The starting design was a 64-residue minibinder with three helices, modelled against a ferritin/DPS domain-containing protein from Bacteroidota.

Target: MKQNIDIEGLRIEHTVSILNILEADEYILLTKTRCAHRNVSSEDLSEFHIFINEQSNAINQIVEEVEEKVFALGQTRIGSLKEFLDLTHLAEQKQDYSNSIETTQNLIEDHESIVNFLKDVLKIPHKPNDFAESAFLADVLGKHEIMILELKAFISKKKNRSIRVPENIFKYAQAN

Starting design: RRRRRRRRRAARLVPRARRTFRRLRRAGDPAGRARILEELREALREIRFLREASVEFFRLLSEV

Predicted complex (target, then binder):
Amino acid sequence: MKQNIDIEGLRIEHTVSILNILEADEYILLTKTRCAHRNVSSEDLSEFHIFINEQSNAINQIVEEVEEKVFALGQTRIGSLKEFLDLTHLAEQKQDYSNSIETTQNLIEDHESIVNFLKDVLKIPHKPNDFAESAFLADVLGKHEIMILELKAFISKKKNRSIRVPENIFKYAQAN
Amino acid sequence: RRRRRRRRRAARLVPRARRTFRRLRRAGDPAGRARILEELREALREIRFLREASVEFFRLLSEV
């Protein structure tokens, strides 16, 4: 039997489209966060690796929750790396992870890109039943904002250690 | 290059979607509405690759 779409079906397919865009971006961010966890060499290794590992776990949970929302809407989820790369709006990271400040700034930009997308979606007024996933997306937005604060705090701590040079310490470093 | 091509494609498709939503508002008969909704379904499939187009589609859909 031929199935005609109604307005509710169109709303569901649009919601899945939004979730698929989010999933692609989250998956790419997860991959980049995992790469930073494994590959950034730095004197802050233990601090960086601990909080970055926690962020990768949080992002992985977001991906799984998005997939559950798509499944609950009765739609087949996207699942191939090619599909994620085709949908994502995040930039690919260069291969050099040795600069932890630059790597962290790139991650911040990616989180901010996702936050801006979610804000654009959440700003649109809607009837309560027309977009039931708004509370979920607001929660995801808040998680990214917390992760941005953590990444910025790391940059701040690293810069303070790198440039904190009392006059006496500088004299001793010069003598060696 | 891929991002620029997607933006140009969405720039053509978003005005078409706007016009199609206007037709939906004016349509009174169920068969006409069903055809227009199927046009919007196809438009959604075409614009899903660009965030801004998908957000604008949501804005238009929320007005229905």
């Amino acid at each position: 039997m031929k199935q005609n779409i109604d307005i509710e079906g169109l709303r569901i397919e649009h919601t899945v489209s939004i979730l698929n865009i989010l999933e692609a971006d989250e998956y790419i961010l997860l991959t980049k966060t995992r790469c930073a966890h494994r590959n950034v060499s730095s004197e802050d290794l233990s601090e960086f690796h601990i909080f970055i590992n926690e962020q990768s776990n949080a992002i992985n949970q977001i991906v799984e929750e998005v997939e559950e929302k798509v499944f609950a809407l009765g739609q087949t989820r996207i699942g191939s790396l090619k599909e994620f790369l085709d949908l994502t709006h995040l930039a690919e990271q260069k291969q050099d992870y040795s600069n932890s400040i630059e790597t962290t700034q790139n991650l911040i930009e990616d989180h901010e890109s996702i936050v801006n997308f979610l804000k654009d979606v959440l700003k649109i007024p809607h009837k309560p039943n027309d977009f039931a996933e708004s509370a979920f997306l607001a929660d995801v937005l808040g998680k990214h904002e917390i992760m941005i604060l953590e990444l910025k705090a790391f940059i701040s701590k690293k810069k303070n250690r790198s440039i904190r040079v009392p006059e006496n310490i500088f004299k001793y470093a010069q003598a060696n | 290059r891929r991002r620029r091509r997607r933006r140009r494609r969405a720039a053509r498709l978003v005005p078409r979607a706007r016009r199609t939503f206007r037709r939906l508002r004016r349509a009174g008969d169920p068969a006409g509405r069903a055809r227009i909704l199927e046009e919007l379904r196809e438009a959604l499939r075409e614009i899903r690759f660009l965030r801004e187009a998908s957000v604008e589609f949501f804005r238009l859909l929320s007005e229905v």

The binder's second and third helices lay along the target helix bearing I7, L10, E13 and H14, and the loop between them reached toward target D25, H89 and F117. All structures and outcomes here were computed rather than measured, so real binding may differ. Each mutant was built on and compared with the best design so far, called the template.

## Mutant 1: R6M/R41Y/F58M

Binder R6 hydrogen-bonded to the backbone of target D86, R41 formed a salt bridge with E13, and F58 rested against H14, V121, I124 and F131.

Under these mutations, the predicted interface became weaker. M6 touched H89, Y41 hydrogen-bonded to the backbone of N4 and L10, and M58 traded F131 for H126. The new contacts apparently did not repay those lost, though no single mutation could be blamed.

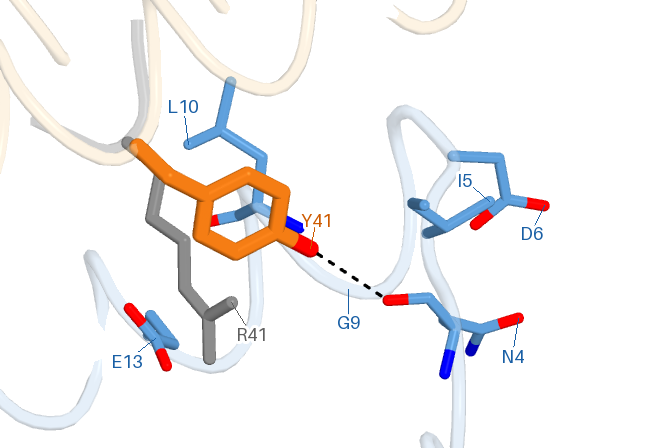
R41Y, with the old side chain in gray, the new one in orange, and target residues including N4, L10 and E13 in blue. In every panel, a dashed line is a polar contact in that particular model; the text counts only contacts that most of the models share.

## Mutant 2: L50H/V55S/F57Y

In the binder's loop, L50 grazed target H89. On the third helix, V55 met F117 and D120, and F57 met L10 and H14.

The computed effect on binding was strongly detrimental. H50 found no lasting partner, S55 only brushed I124, and Y57 lost L10. More polar side chains probably suited these largely nonpolar contacts poorly.

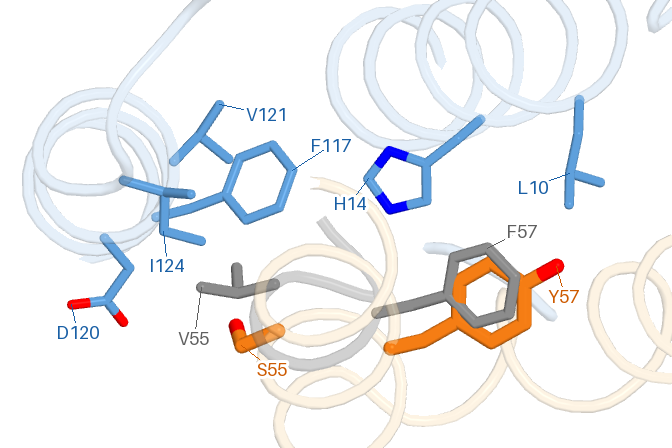
V55S and F57Y near target L10, H14, F117 and D120.

## Mutant 3: F58Y/L61H

Binder F58 sat between target H14 and a nonpolar patch around I124, while L61 covered I7, L10, R11 and H14.

This variant showed greatly reduced predicted binding, with no reliable placement on the target. Burying a hydroxyl or an imidazole without a hydrogen-bond partner is costly, which may have been the trouble.

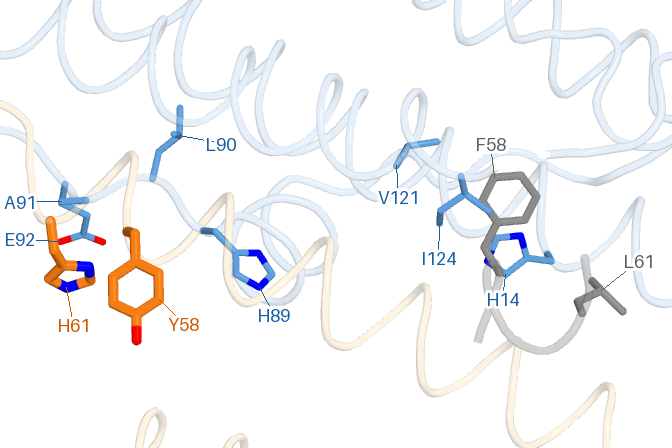
F58Y and L61H, laid onto the template's pose, with target H14, V121 and I124.

## Mutant 4: R48E/L50F/L61N

Binder R48 lightly touched the target around S17, I21 and L87, and L50 skimmed H89. L61 lay against I7, L10, R11 and H14.

In the model, these mutations appeared to compromise binding severely, and the binder's position became uncertain. L61 had the firmest contacts to lose, making its polar replacement a suspect, although the charge reversal or the added ring could have contributed.

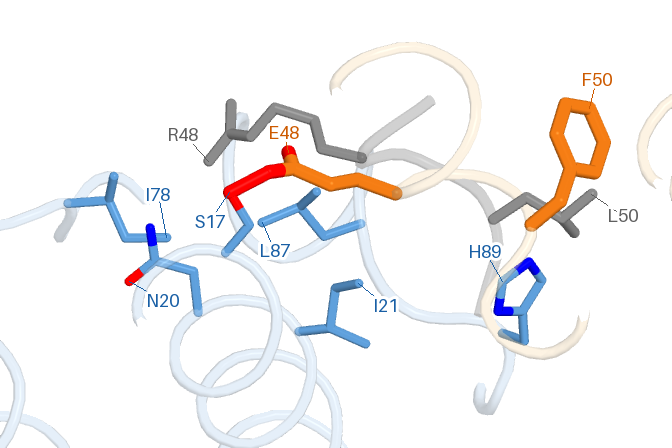
R48E and L50F near target S17, I21, L87 and H89.

## Mutant 5: L44F/R51E

L44, on the binder's second helix, contacted target E13 and H14. R51, in the loop, paired with D25, hydrogen-bonded to S113 and H89, and leaned on F117.

Carrying these mutations, the binder was expected to attach far less firmly, and no dependable complex emerged. Glutamate beside target D25 would turn attraction into repulsion, and the larger F44 may have added crowding.

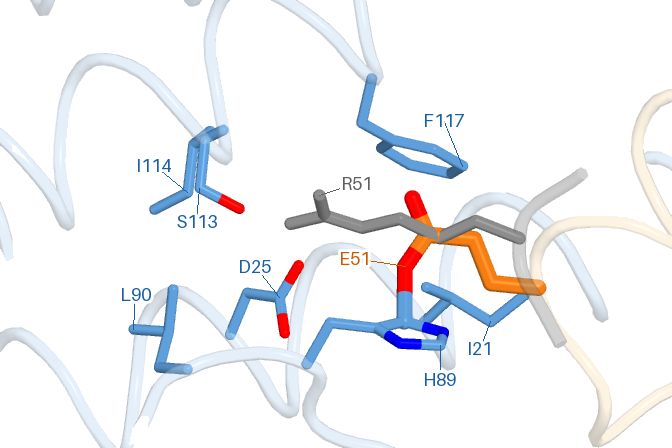
R51E with target D25, H89, S113 and F117.

## Mutant 6: L50F/R51N

Binder L50 was at the fringe of target H89, while R51 held its network with D25, H89, S113 and F117.

The variant was predicted to bind much worse. The binder shifted, and F50 settled against F117, D120, V121 and I124 as V55 lost F117 and D120. N51 made no lasting contact, presumably because a short, neutral side chain could not replace arginine's reach and charge.

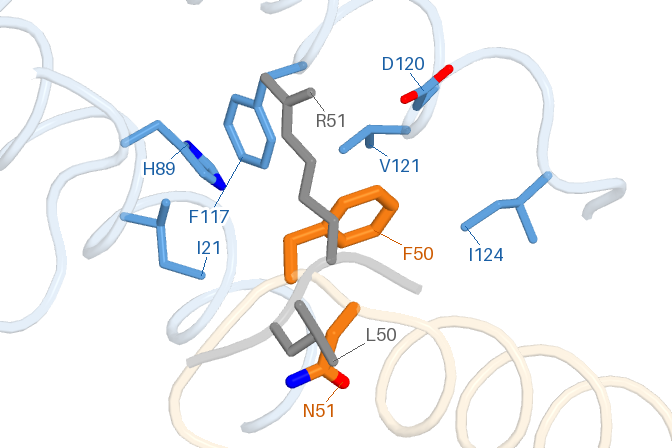
R51N and L50F, with the old binder laid onto the new pose, near target H89, F117 and I124.

## Mutant 7: R18G/F58L

R18, on the binder's first helix, had no regular target partner. F58 touched H14, V121, I124 and F131.

With this pair, the modelled interface became stronger, and the mutant became the template. G18 remained out of contact, and L58 kept just H14 and I124. Elsewhere, binder R6 gained a salt bridge with D86, while R3 and R7 hydrogen-bonded to the backbone of L85 and T88. The first helix may have seated better, but neither mutation was tested alone.

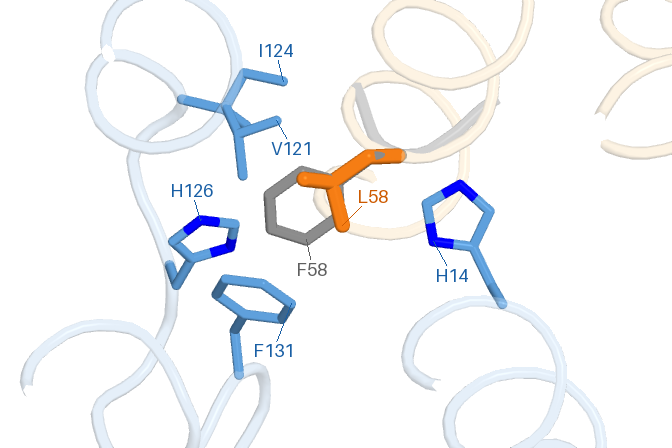
F58L with target H14, V121, I124 and F131.

## Mutant 8: R41V/F57Y/S62M

Binder R41 was paired with target E13, F57 lay over L10 and H14, and S62 grazed I124 and P125.

The predicted effect was very unfavorable, leaving no trustworthy pose. Valine could not keep the salt bridge, and Y57 had now featured in two large setbacks, hinting that its hydroxyl was unwelcome beside target L10.

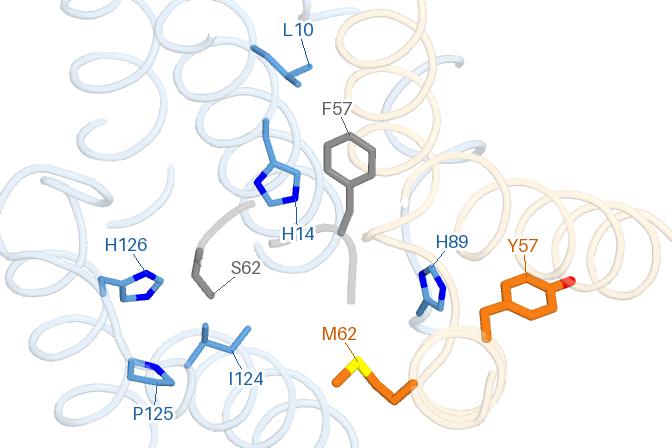
S62M and F57Y, laid onto the template's pose, with target L10, H14, I124 and P125.

## Mutant 9: L37A/R41L/S54L

Binder L37 covered target D6 and I7, R41 paired with E13, and the backbone of S54 hydrogen-bonded to H14.

This variant showed sharply reduced binding in the prediction and could not be placed with confidence. Trimming L37 and removing R41's charge may have loosened the second helix, while L54 may have been too large.

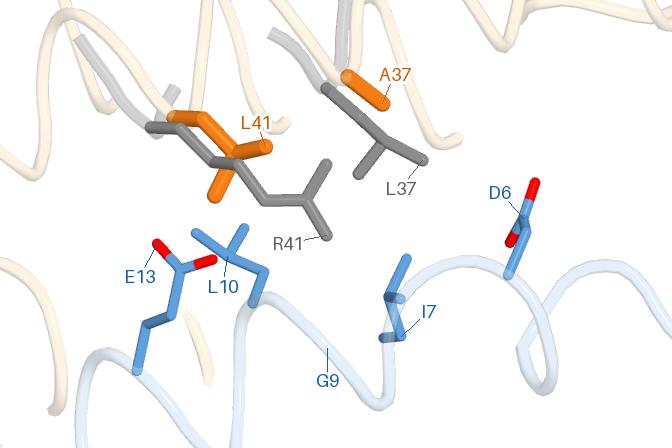
R41L and L37A, laid onto the template's pose, with target D6, I7 and E13.

## Mutant 10: L50Q/R51V/L61V

Binder L50 brushed target H89, R51 engaged I21, D25, H89, S113 and F117, and L61 contacted L10, R11 and H14.

By the model's account, these mutations badly undermined binding, and no convincing arrangement was found. Valine cannot supply arginine's polar bonds and reaches less far than leucine, so two anchors may have been weakened together.

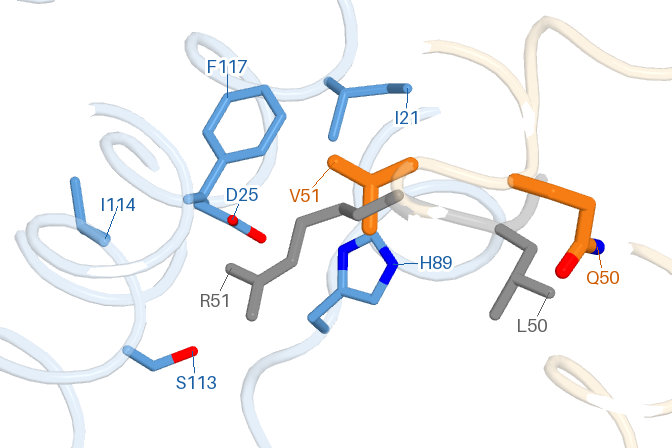
R51V and L50Q with target D25, H89, S113 and F117.

## Mutant 11: L44N/L50S/S54V

Binder L44 rested on target E13 and H14, L50 skimmed H89, and S54 bonded to H14 through its backbone.

With these mutations, the binder was expected to attach more firmly, and this became the template. N44 hydrogen-bonded to H14 and S17, while S50 stayed peripheral. V54 kept the backbone bond and nestled against H14, I18 and I21, and binder L58 also reached I18. The gain plausibly came from matching an amide to polar partners and a compact hydrophobe to the isoleucines.

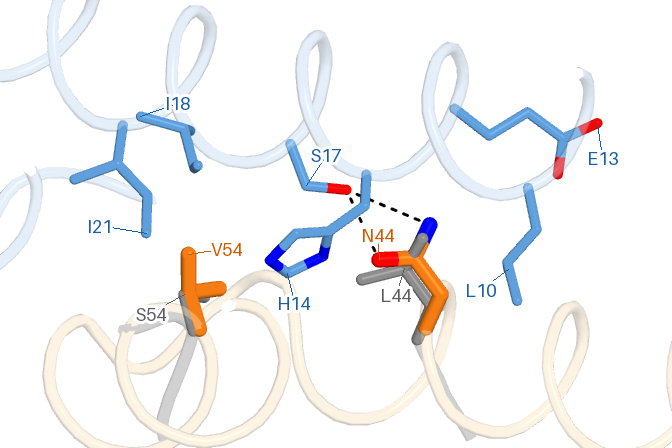
L44N and S54V with target H14, S17, I18 and I21.

## Mutant 12: R33Y/N44I

On the binder's second helix, R33 touched target Q3 and formed a salt bridge with D6. N44 hydrogen-bonded to H14 and S17.

The variant probably bound worse, according to the prediction. Y33 still hydrogen-bonded to D6 but lacked the charge, and I44 made only nonpolar contacts with L10, E13 and H14. Binder F57 and L61 also lost L10. Packing seemed an inadequate substitute for the polar interactions.

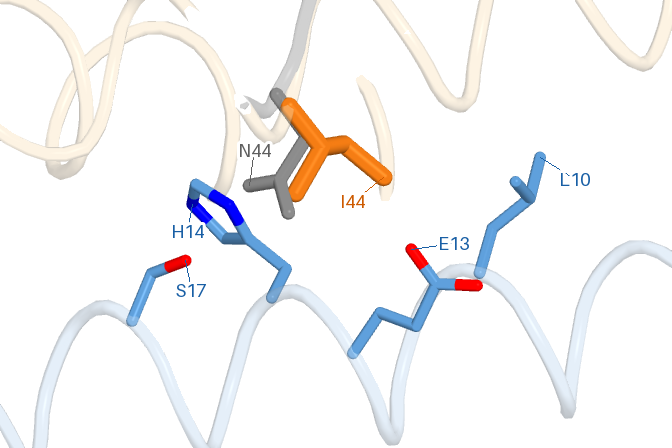
N44I with target L10, E13, H14 and S17.

## Mutant 13: F49V/S62R

Binder F49 lay against target D86 and L87. Near the binder's end, S62 lightly touched I124, P125 and K127.

Under this pair, the computed interface was neither stronger nor weaker, and the template stayed. V49 only grazed L87 and H89, while R62 gained a salt bridge with D130 and hydrogen bonds to I124 and K127. The changes may have offset each other, or both may have mattered little.

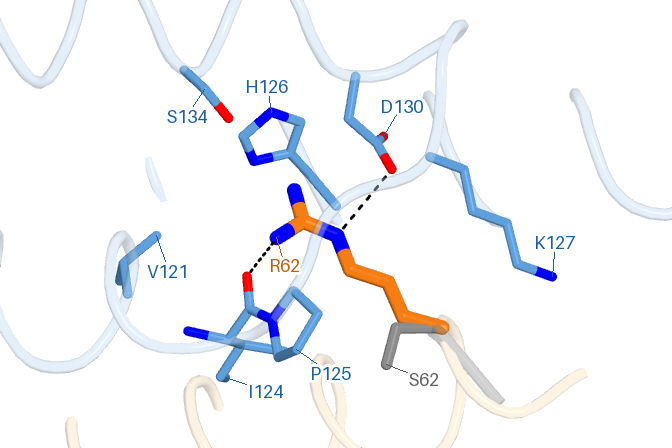
S62R with target I124, H126, K127 and D130.

## Mutant 14: R41S/R48A/S62R

Binder R41 paired with target E13. R48 only skirted S17, I21 and L87, as S62 did the loop around P125.

The predicted effect was about neutral, so the template was kept. S41 hydrogen-bonded to E13, A48 remained marginal, and R62 again paired with D130. Serine's bond may explain why losing the charge at 41 was tolerated here.

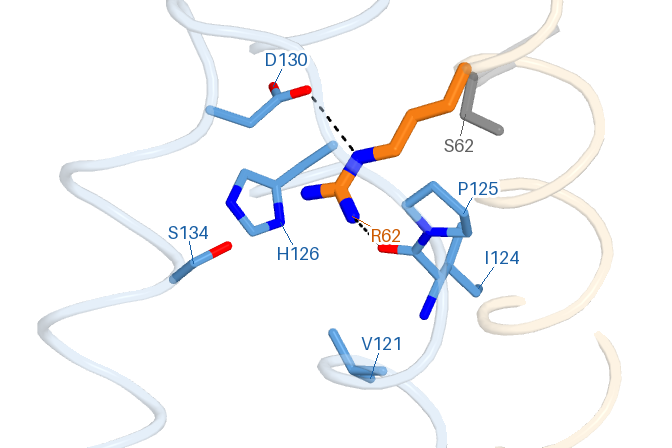
S62R with target I124, P125 and D130.

## Mutant 15: R48A/S62R

This mutant left binder R41 in place and changed only R48 and S62, with their faint contacts near target I21 and P125, respectively.

It showed essentially unchanged predicted binding and did not replace the template. R62 reached D130 again, but binder R6 lost its salt bridge with D86, perhaps cancelling any benefit. Since this mutant and the previous one differed only at 41, serine and arginine appeared about equally acceptable there.

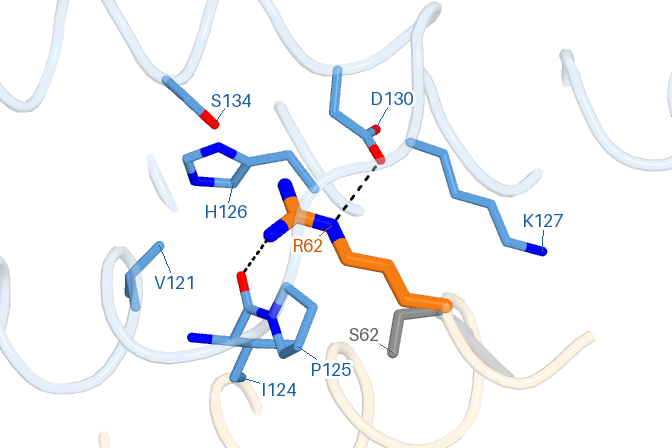
S62R with target I124, H126, K127 and D130.

## Mutant 16: F21Y/S62F

F21, on the binder's first helix, touched target L10, while S62 hovered by I124, P125 and K127.

In the model, the pair appeared to compromise binding. F62 spread across R11, I124, H126, D130 and F131, but Y21 lost L10, and binder R6 lost its salt bridge with D86. A hydroxyl near L10 may again have been unsuitable, though F62 could also have been responsible.

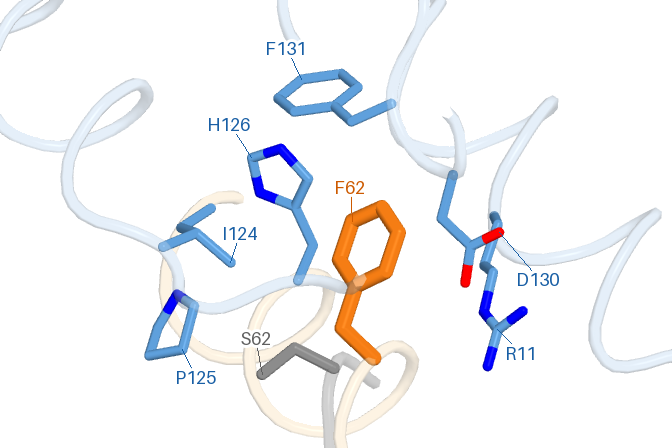
S62F with target R11, I124, H126, D130 and F131.

## Mutant 17: N44L/R51Y/L58F

Binder N44 bonded to target H14 and S17, R51 engaged D25, H89, S113 and F117, and L58 contacted H14, I18, I124 and H126.

Carrying these mutations, the binder was predicted to attach less firmly. L44 gave up the hydrogen bonds, and F58 exchanged I18 for V121. Y51 retained H89 and F117 and hydrogen-bonded to D25, but lost the salt bridge and S113. Tyrosine seemed only a partial stand-in for arginine, though the two reversions could share the blame.

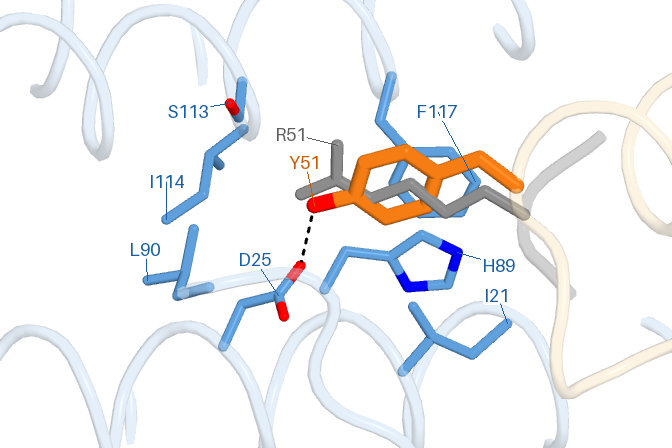
R51Y with target D25, H89, S113 and F117.

## What the target wants

The best design was mutant 11, which carried R18G/L44N/L50S/S54V/F58L. Its interface was confidently modelled, and its predicted binding was far better than the starting design's.

Final design: RRRRRRRRRAARLVPRAGRTFRRLRRAGDPAGRARILEELREANREIRFSREAVVEFLRLLSEV

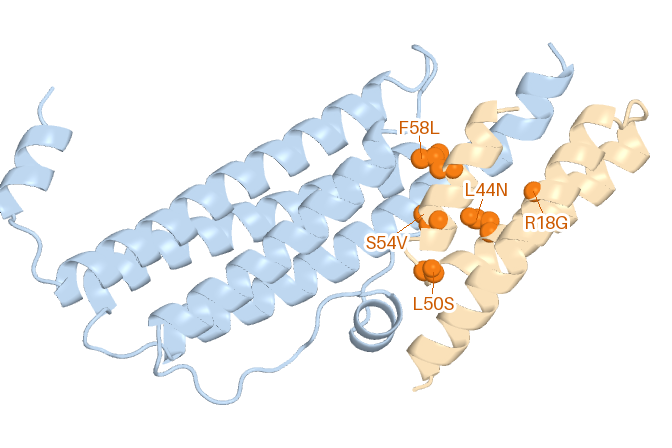
The whole final complex, with the target in pale blue, the binder in pale orange, and side chains that differ from the start as orange spheres.

Because mutations came in groups, most preferences were inferred. The predictions favored a long, positive side chain at binder position 51, where arginine joined target D25, S113, H89 and F117. Around target H14, they favored an amide at 44 that also reached S17, and modest aliphatic residues, V54 and L58, beside I18.

They also favored keeping binder F21, L37, L40, F57 and L61 nonpolar along target I7 and L10, with V55 against F117. Binder R6, R33 and R41 complemented the acidic D86, D6 and E13, although serine served at 41. Alanine at 48 and arginine at 62 were tolerated without a net gain.

The changes to avoid, on these predictions, were replacing R51, shortening L61 or making it polar, returning a hydrophobe to 44, and putting tyrosine at 21, 57 or 58.